The target is an AfsR/SARP family transcriptional regulator from Actinomadura.

Target sequence: MNFGILGPLTVWREGERLDLGTPKARVLLAVLLCHAGTPVPEDQLIGALWGDAPPKSAGKNVQTYVHRLRRRLGDPARVVRQGPGYLVSLVRDELDAARFEDLAAQGAPRRRPVSRRRRPAICAKR

Starting nanobody, numbered sequentially along the chain: EVQLVESGGGLVQPGGSLRLSCAASGFTFGNYFMSWVRQAPGKGLEWVSYIGWEGDYSNYADSVKGRFTISRDNSKNTLYLQMNSLRAEDTASYYCARNYGGSKRPDVWGQGTLVTVSS

A model of the two together, with the target as the first chain:
């Protein structure tokens, strides 16, 4: 499966682009992919989805979006609950931003891997 | 060939420490979450710990939190488990496993290393 966040959010499985459903489900996946490799706390997901105006049911709504996302991805093990949050389960080179980061590092002789911050535009806060 | 080879097991007294190593080959090590799984004699598999791609995230079973530390060195293609304050119930074969991030379904296993905690 291939995930893209360097441009618009895309997901490819066996050469077929997946339909990720509603805008909220797409935002949820985008946030998880921007933090791939670490869990995203539920309160951070709520902030990304609704900003300063979350509904009272925000926690329940996140669970619903996670359920829908799992169905759309075709594998419930792709979105994993970890403590108070969620993470996307992937091999690092399934993500275009991670592949780009690794290719950029190969072009530079012996650099210290500290404080390098390359953020796709989709990961910038609106 | 994808291979995971564990080492560092042995006999240790209760309260002692061991450091397990897992040498990985045949794949891009930094692309995978890695985990430790153990099997006590006559028992089923028990997940122990996993670690993210660059070692900046890890998680543990409640039974080992505060006593065990998972780590990795991607430049050496090696996974580690530092086991402190060992107890008799930690006696098991310890397996290195490769998996997707956060997944509990490893796709490649090592052959294991035996840890015996006995007086």
């Amino acid at each position: 499966m291939n995930f893209g966040i360097l441009g618009p959010l895309t997901v490819w499985r066996e050469g077929e682009r997946l339909d990720l459903g509603t805008p909220k489900a797409r935002v949820l996946l985008a946030v998880l992919l921007c933090h791939a490799g670490t869990p995203v706390p539920e309160d951070q997901l709520i902030g990304a989805l609704w900003g300063d105006a979350p509904p009272k049911s925000a926690g329940k709504n996140v669970q619903t979006y996670v359920h829908r996302l799992r169905r759309r991805l075709g594998d419930p093990a792709r979105v994993v609950r970890q403590g108070p949050g969620y993470l996307v389960s992937l091999v690092r080179d399934e993500l275009d931003a991670a592949r780009f980061e690794d290719l950029a590092a190969q072009g530079a002789p012996r650099r210290r891997p500290v404080s390098r911050r390359r953020r796709p535009a989709i990961c910038a806060k609106r | 060939e994808v291979q995971l080879v564990e080492s560092g097991g042995g006999l240790v007294q209760p309260g002692g420490s061991l450091r397990l190593s897992c040498a990985a080959s045949g794949f891009t090590f930094g692309n995978y979450f890695m985990s430790w799984v153990r099997q006590a004699p006559g028992k089923g598999l028990e997940w122990v710990s996993y670690i993210g791609w660059e070692g900046d995230y890890s998680n543990y079973a409640d039974s080992v939190k505060g006593r065990f530390t998972i780590s990795r060195d991607n430049s050496k293609n090696t996974l580690y488990l530092q086991m402190n304050s060992l107890r008799a119930e930690d006696t098991a074969s310890y397996y290195c496993a490769r998996n997707y991030g956060g997944s509990k379904r490893p796709d490649v296993w090592g052959q294991g290393t035996l840890v015996t905690v006995s007086s």

All structures and binding effects described here are computed predictions, not measurements.

## F33L in CDR1

Variant F33L shows a predicted loss in affinity against the starting design, our first reference. The binder's Phe33 rests on Gly37 in a target loop, while the leucine version has no reliably modelled binding position. Glycine leaves its backbone exposed, and a flat ring probably covers that surface better than a branched side chain does.

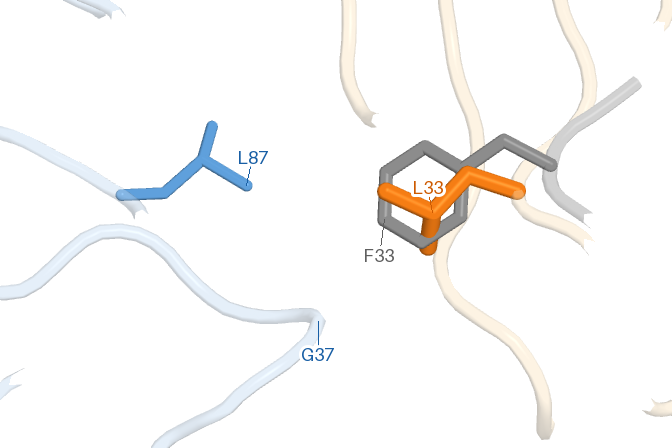
F33L near target Gly37 and Leu87, with the old side chain in gray, the new one in orange and target residues in blue. Throughout, dashed lines are the polar contacts of just the one model drawn; the text counts only contacts that most of the models share.

## R105F in CDR3

R105F presumably makes the nanobody a poorer binder than the reference. Its Arg105 forms a salt bridge with target Asp75, which an uncharged phenylalanine cannot do. The variant's placement on the target becomes uncertain, suggesting that the charge pair helps position CDR3.

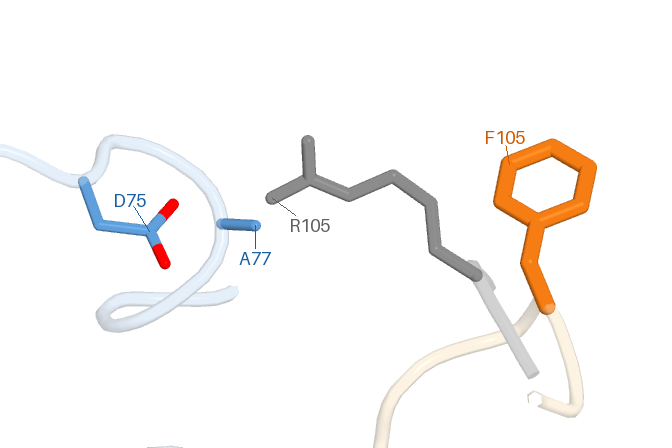
R105F beside target Asp75 and Ala77.

## G30L with W53T

The binding prediction for G30L with W53T is a loss. In the reference, Gly30 only grazes target Arg92, but Trp53 in CDR2 spreads across target Ala36, Gly37, Leu90 and Arg92. The variant finds no convincing fit. Threonine is too small to cover the same patch, which makes it the likelier culprit, though the two edits are not tested separately.

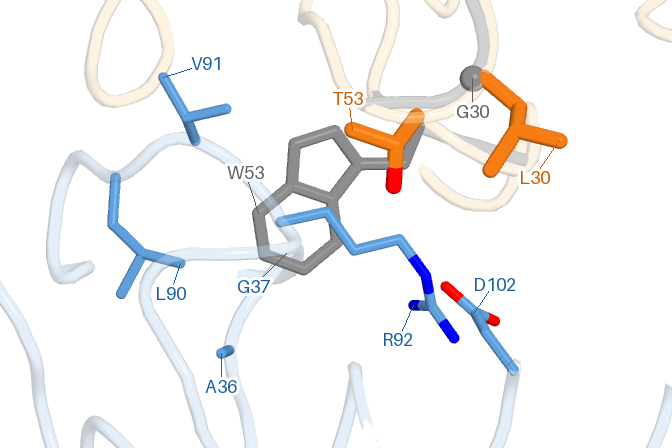
W53T and G30L laid onto the reference's pose, with target Ala36, Gly37, Leu90, Val91, Arg92 and Asp102.

## E54G with N99D

With E54G and N99D together, the modelled interaction benefits greatly, and this variant becomes the reference. The binder's Glu54 gives up a salt bridge to target Arg92, and the glycine replacing it makes no lasting contact. Position 99 in CDR3 has no steady partner on the target as either asparagine or aspartate.

The contacts do not explain the gain. Glycine might let CDR2 relax, or aspartate might influence the shape of CDR3, but neither edit can take the credit alone.

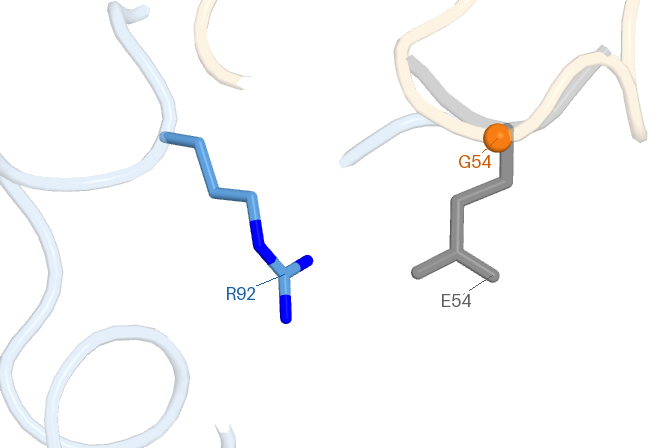
E54G next to target Arg92.

## D56N with Y100L

Given D56N and Y100L, the nanobody will likely bind the target worse. In the reference, Tyr100 leans against target Val91 and makes a backbone hydrogen bond to target Ser89. Leucine keeps the bond but loses the packing. Meanwhile, the binder's Asn56 brushes target Thr38, where Asp56 had no stable contact. Losing the ring is a plausible cost, but either edit could be responsible.

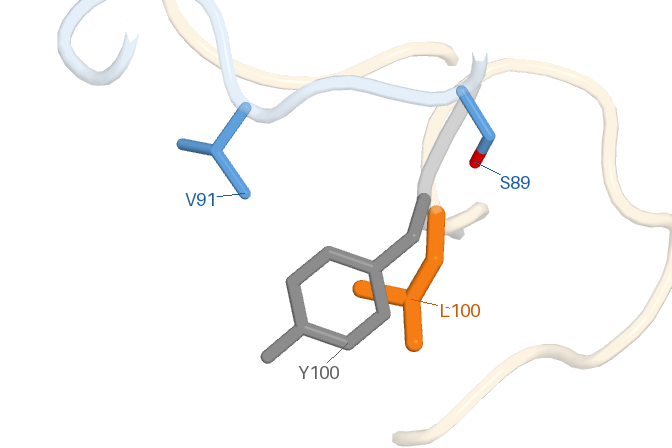
Y100L with target Ser89 and Val91.

## P106F in CDR3

With P106F, association with the target seems to improve in the model, and the edit joins the reference. Neither proline nor phenylalanine here holds on to the target, and the binder's Tyr100 even loses its backbone hydrogen bond to target Ser89. The benefit may therefore be indirect, perhaps because replacing a rigid proline lets CDR3 settle differently.

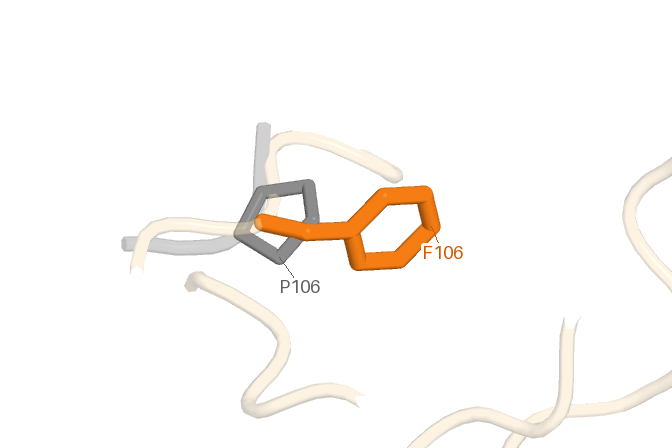
P106F, with no target residue close enough to draw.

## Y32I with F33Y

The variant combining Y32I and F33Y shows a large computed loss in affinity. The reference sets Tyr32 against target Val91 and Phe33 against target Gly37, whereas the variant cannot be placed with confidence. Isoleucine removes one ring, and tyrosine adds a hydroxyl to the other that needs both room and a polar partner. Either change could upset the fit of CDR1.

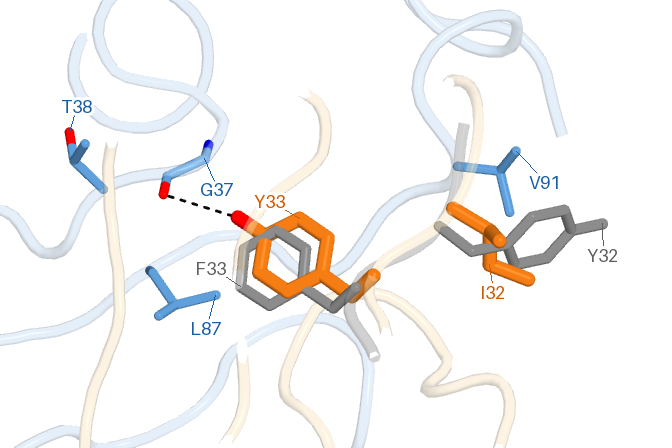
Y32I and F33Y among target Gly37, Thr38, Leu87 and Val91.

## G30V with G101Q

G30V and G101Q are expected to leave the binder far inferior to the reference. Its Gly30 skims target Arg92, and its Gly101 makes a backbone hydrogen bond to target Ser89. Once both carry side chains, no dependable binding arrangement emerges. Glutamine may crowd the close approach to the target loop, although valine could also hurt, since the earlier variant with a larger residue at position 30 fares poorly too.

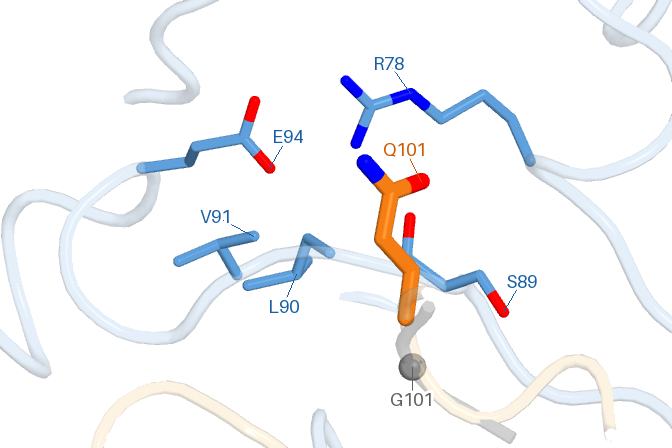
G101Q with target Arg78, Ser89, Leu90, Val91 and Glu94.

## Y32M in CDR1

For Y32M, the predicted effect on binding is a loss. Methionine still sits against target Val91, just as the binder's Tyr32 does, so no missing partner accounts for the result. A rigid ring may simply offer the valine a better surface than a flexible chain can.

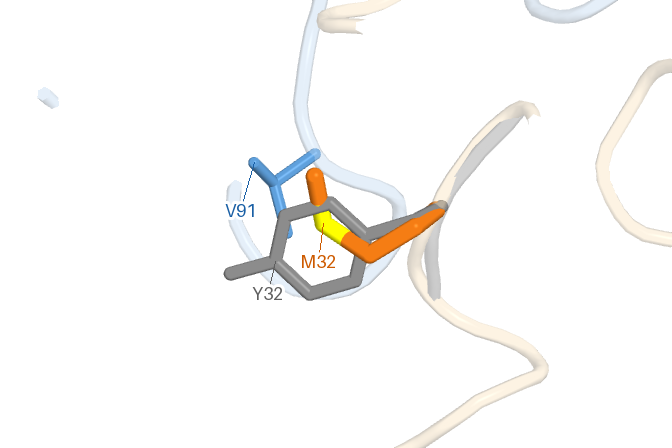
Y32M beside target Val91.

## D56N in CDR2

With D56N on its own, the modelled interaction suffers. The binder's Asp56 has no persistent target contact, and asparagine adds only a light touch on target Thr38, which hardly explains a loss. The negative charge may matter at longer range or within CDR2. This result also cautions against blaming the earlier D56N and Y100L outcome on leucine alone.

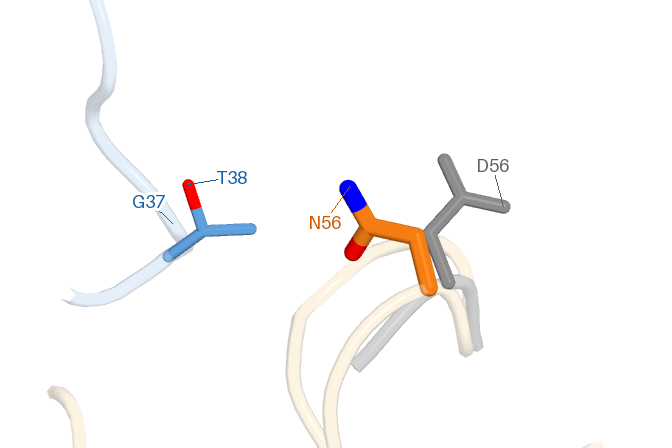
D56N near target Gly37 and Thr38.

## F33M in CDR1

If the nanobody is given F33M, it is expected to bind far worse. The reference's Phe33 lies against target Gly37, but with methionine the complex has no well-defined arrangement. Leucine and methionine are both hydrophobic and both fall short here, which points to a need for the ring's shape.

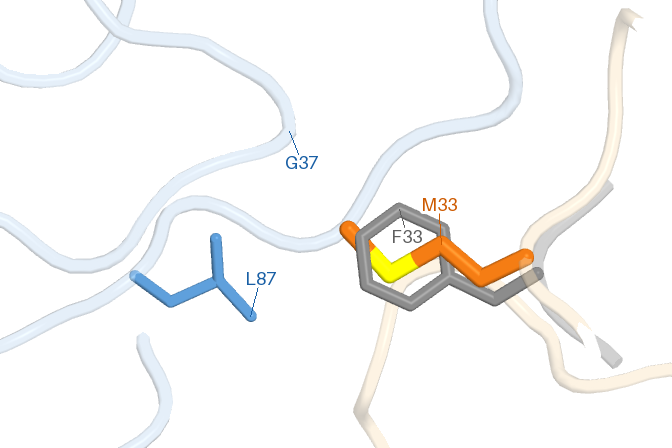
F33M near target Gly37 and Leu87.

## G102A in CDR3

With G102A, the predicted association deteriorates sharply. The binder's Gly102 lies just within reach of target Val80, Gln82, Leu87 and Ser89. Alanine keeps only the faint contacts with Val80 and Leu87, and the binder's Tyr57 comes away from target Thr38. Even a methyl group may be too much this close to the target's strands, or the loop may need a bend that glycine adopts more easily.

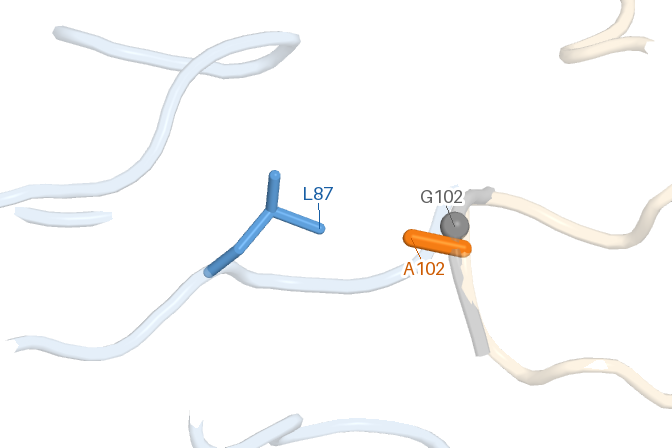
G102A beside target Leu87.

## Y100F in CDR3

Variant Y100F brings a predicted gain in affinity and becomes the reference. Before the edit, the binder's Tyr100 hydrogen-bonds to target Arg78 and packs against both Arg78 and Val91. Phenylalanine gives up the bond, keeps that packing and also reaches target Ala77, Ser89 and Leu90, while the binder's Arg105 stops resting on Ala77. Without its hydroxyl, the ring apparently nestles more fully into this patch.

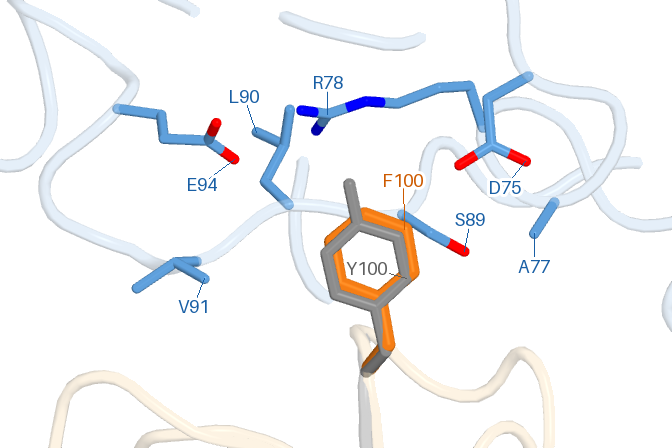
Y100F among target Asp75, Ala77, Arg78, Ser89, Leu90, Val91 and Glu94.

## Y50L in CDR2

In predicted binding, Y50L is about on par with the reference, so the edit is not carried forward. The binder's Tyr50 both packs against and hydrogen-bonds to target Gln82, which leucine scarcely reaches. Elsewhere, the binder's Phe100 loses its packing with target Leu90. However, Gln82 picks up hydrogen bonds from the binder's Tyr57 and the backbone of its Gly102, which may make up the difference.

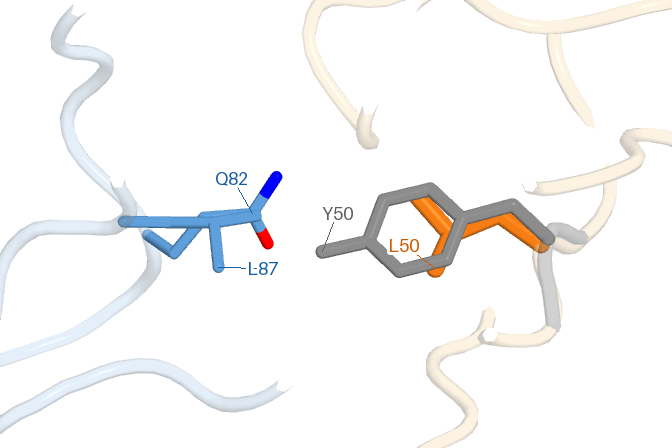
Y50L with target Gln82 and Leu87.

## W53F with F100P

The binding forecast for W53F with F100P is a large loss. The binder's Phe53 still meets target Gly37, Leu90 and Arg92 but no longer covers Ala36. Its Pro100 gains a backbone hydrogen bond to target Ser89 while surrendering all of the ring's packing. The binder's Arg105 also returns to target Ala77, and its Tyr57 leaves target Thr38. Proline looks like the more disruptive change, but the effects cannot be separated.

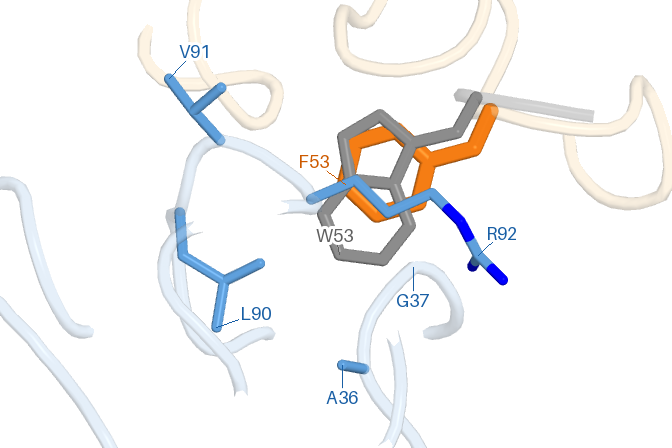
W53F with target Ala36, Gly37, Leu90, Val91 and Arg92.

## What this target wants

The best design carries E54G, N99D, Y100F and P106F. It is predicted to bind far better than the starting nanobody, and its interface is modelled with confidence.

Final sequence: EVQLVESGGGLVQPGGSLRLSCAASGFTFGNYFMSWVRQAPGKGLEWVSYIGWGGDYSNYADSVKGRFTISRDNSKNTLYLQMNSLRAEDTASYYCARDFGGSKRFDVWGQGTLVTVSS

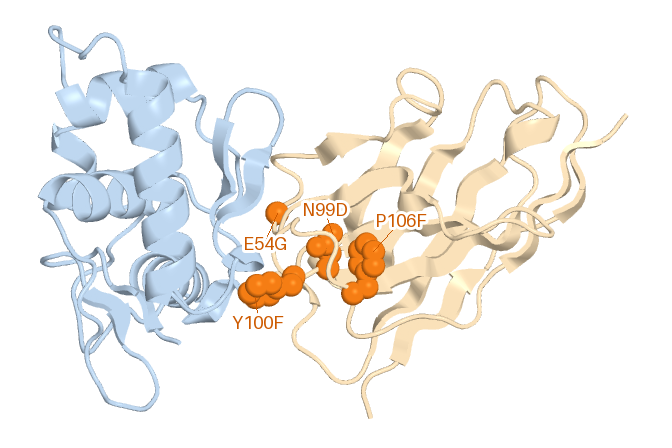
The final complex, with the target in pale blue, the binder in pale orange and side chains that differ from the start as orange spheres.

The predictions favor aromatic side chains laid over the target's loops. The binder's Phe33 and Trp53 cover the area around target Gly37, Tyr32 meets target Val91, and Phe100 spans from target Ala77 and Arg78 to Val91, doing better without a hydroxyl.

Polar contacts complete the interface. The binder's Arg105 pairs with target Asp75, its Gly101 backbone bonds to target Ser89, and its Asn31, never edited, hydrogen-bonds to target Arg92 and Asp93. The binder's Tyr57, also unedited, rests on target Thr38 and Pro39, while Tyr50 engages target Gln82 but can give way to leucine.

At binder positions without steady contacts, the predictions favor Gly54 together with Asp99, phenylalanine at 106 and aspartate at 56. They argue against trading the rings at 32 and 33 for aliphatic chains, replacing Arg105 with a hydrophobic ring or enlarging Gly102. On the weaker evidence of paired edits, they also discourage shrinking Trp53, removing the ring at 100 and adding bulk at Gly30 or Gly101.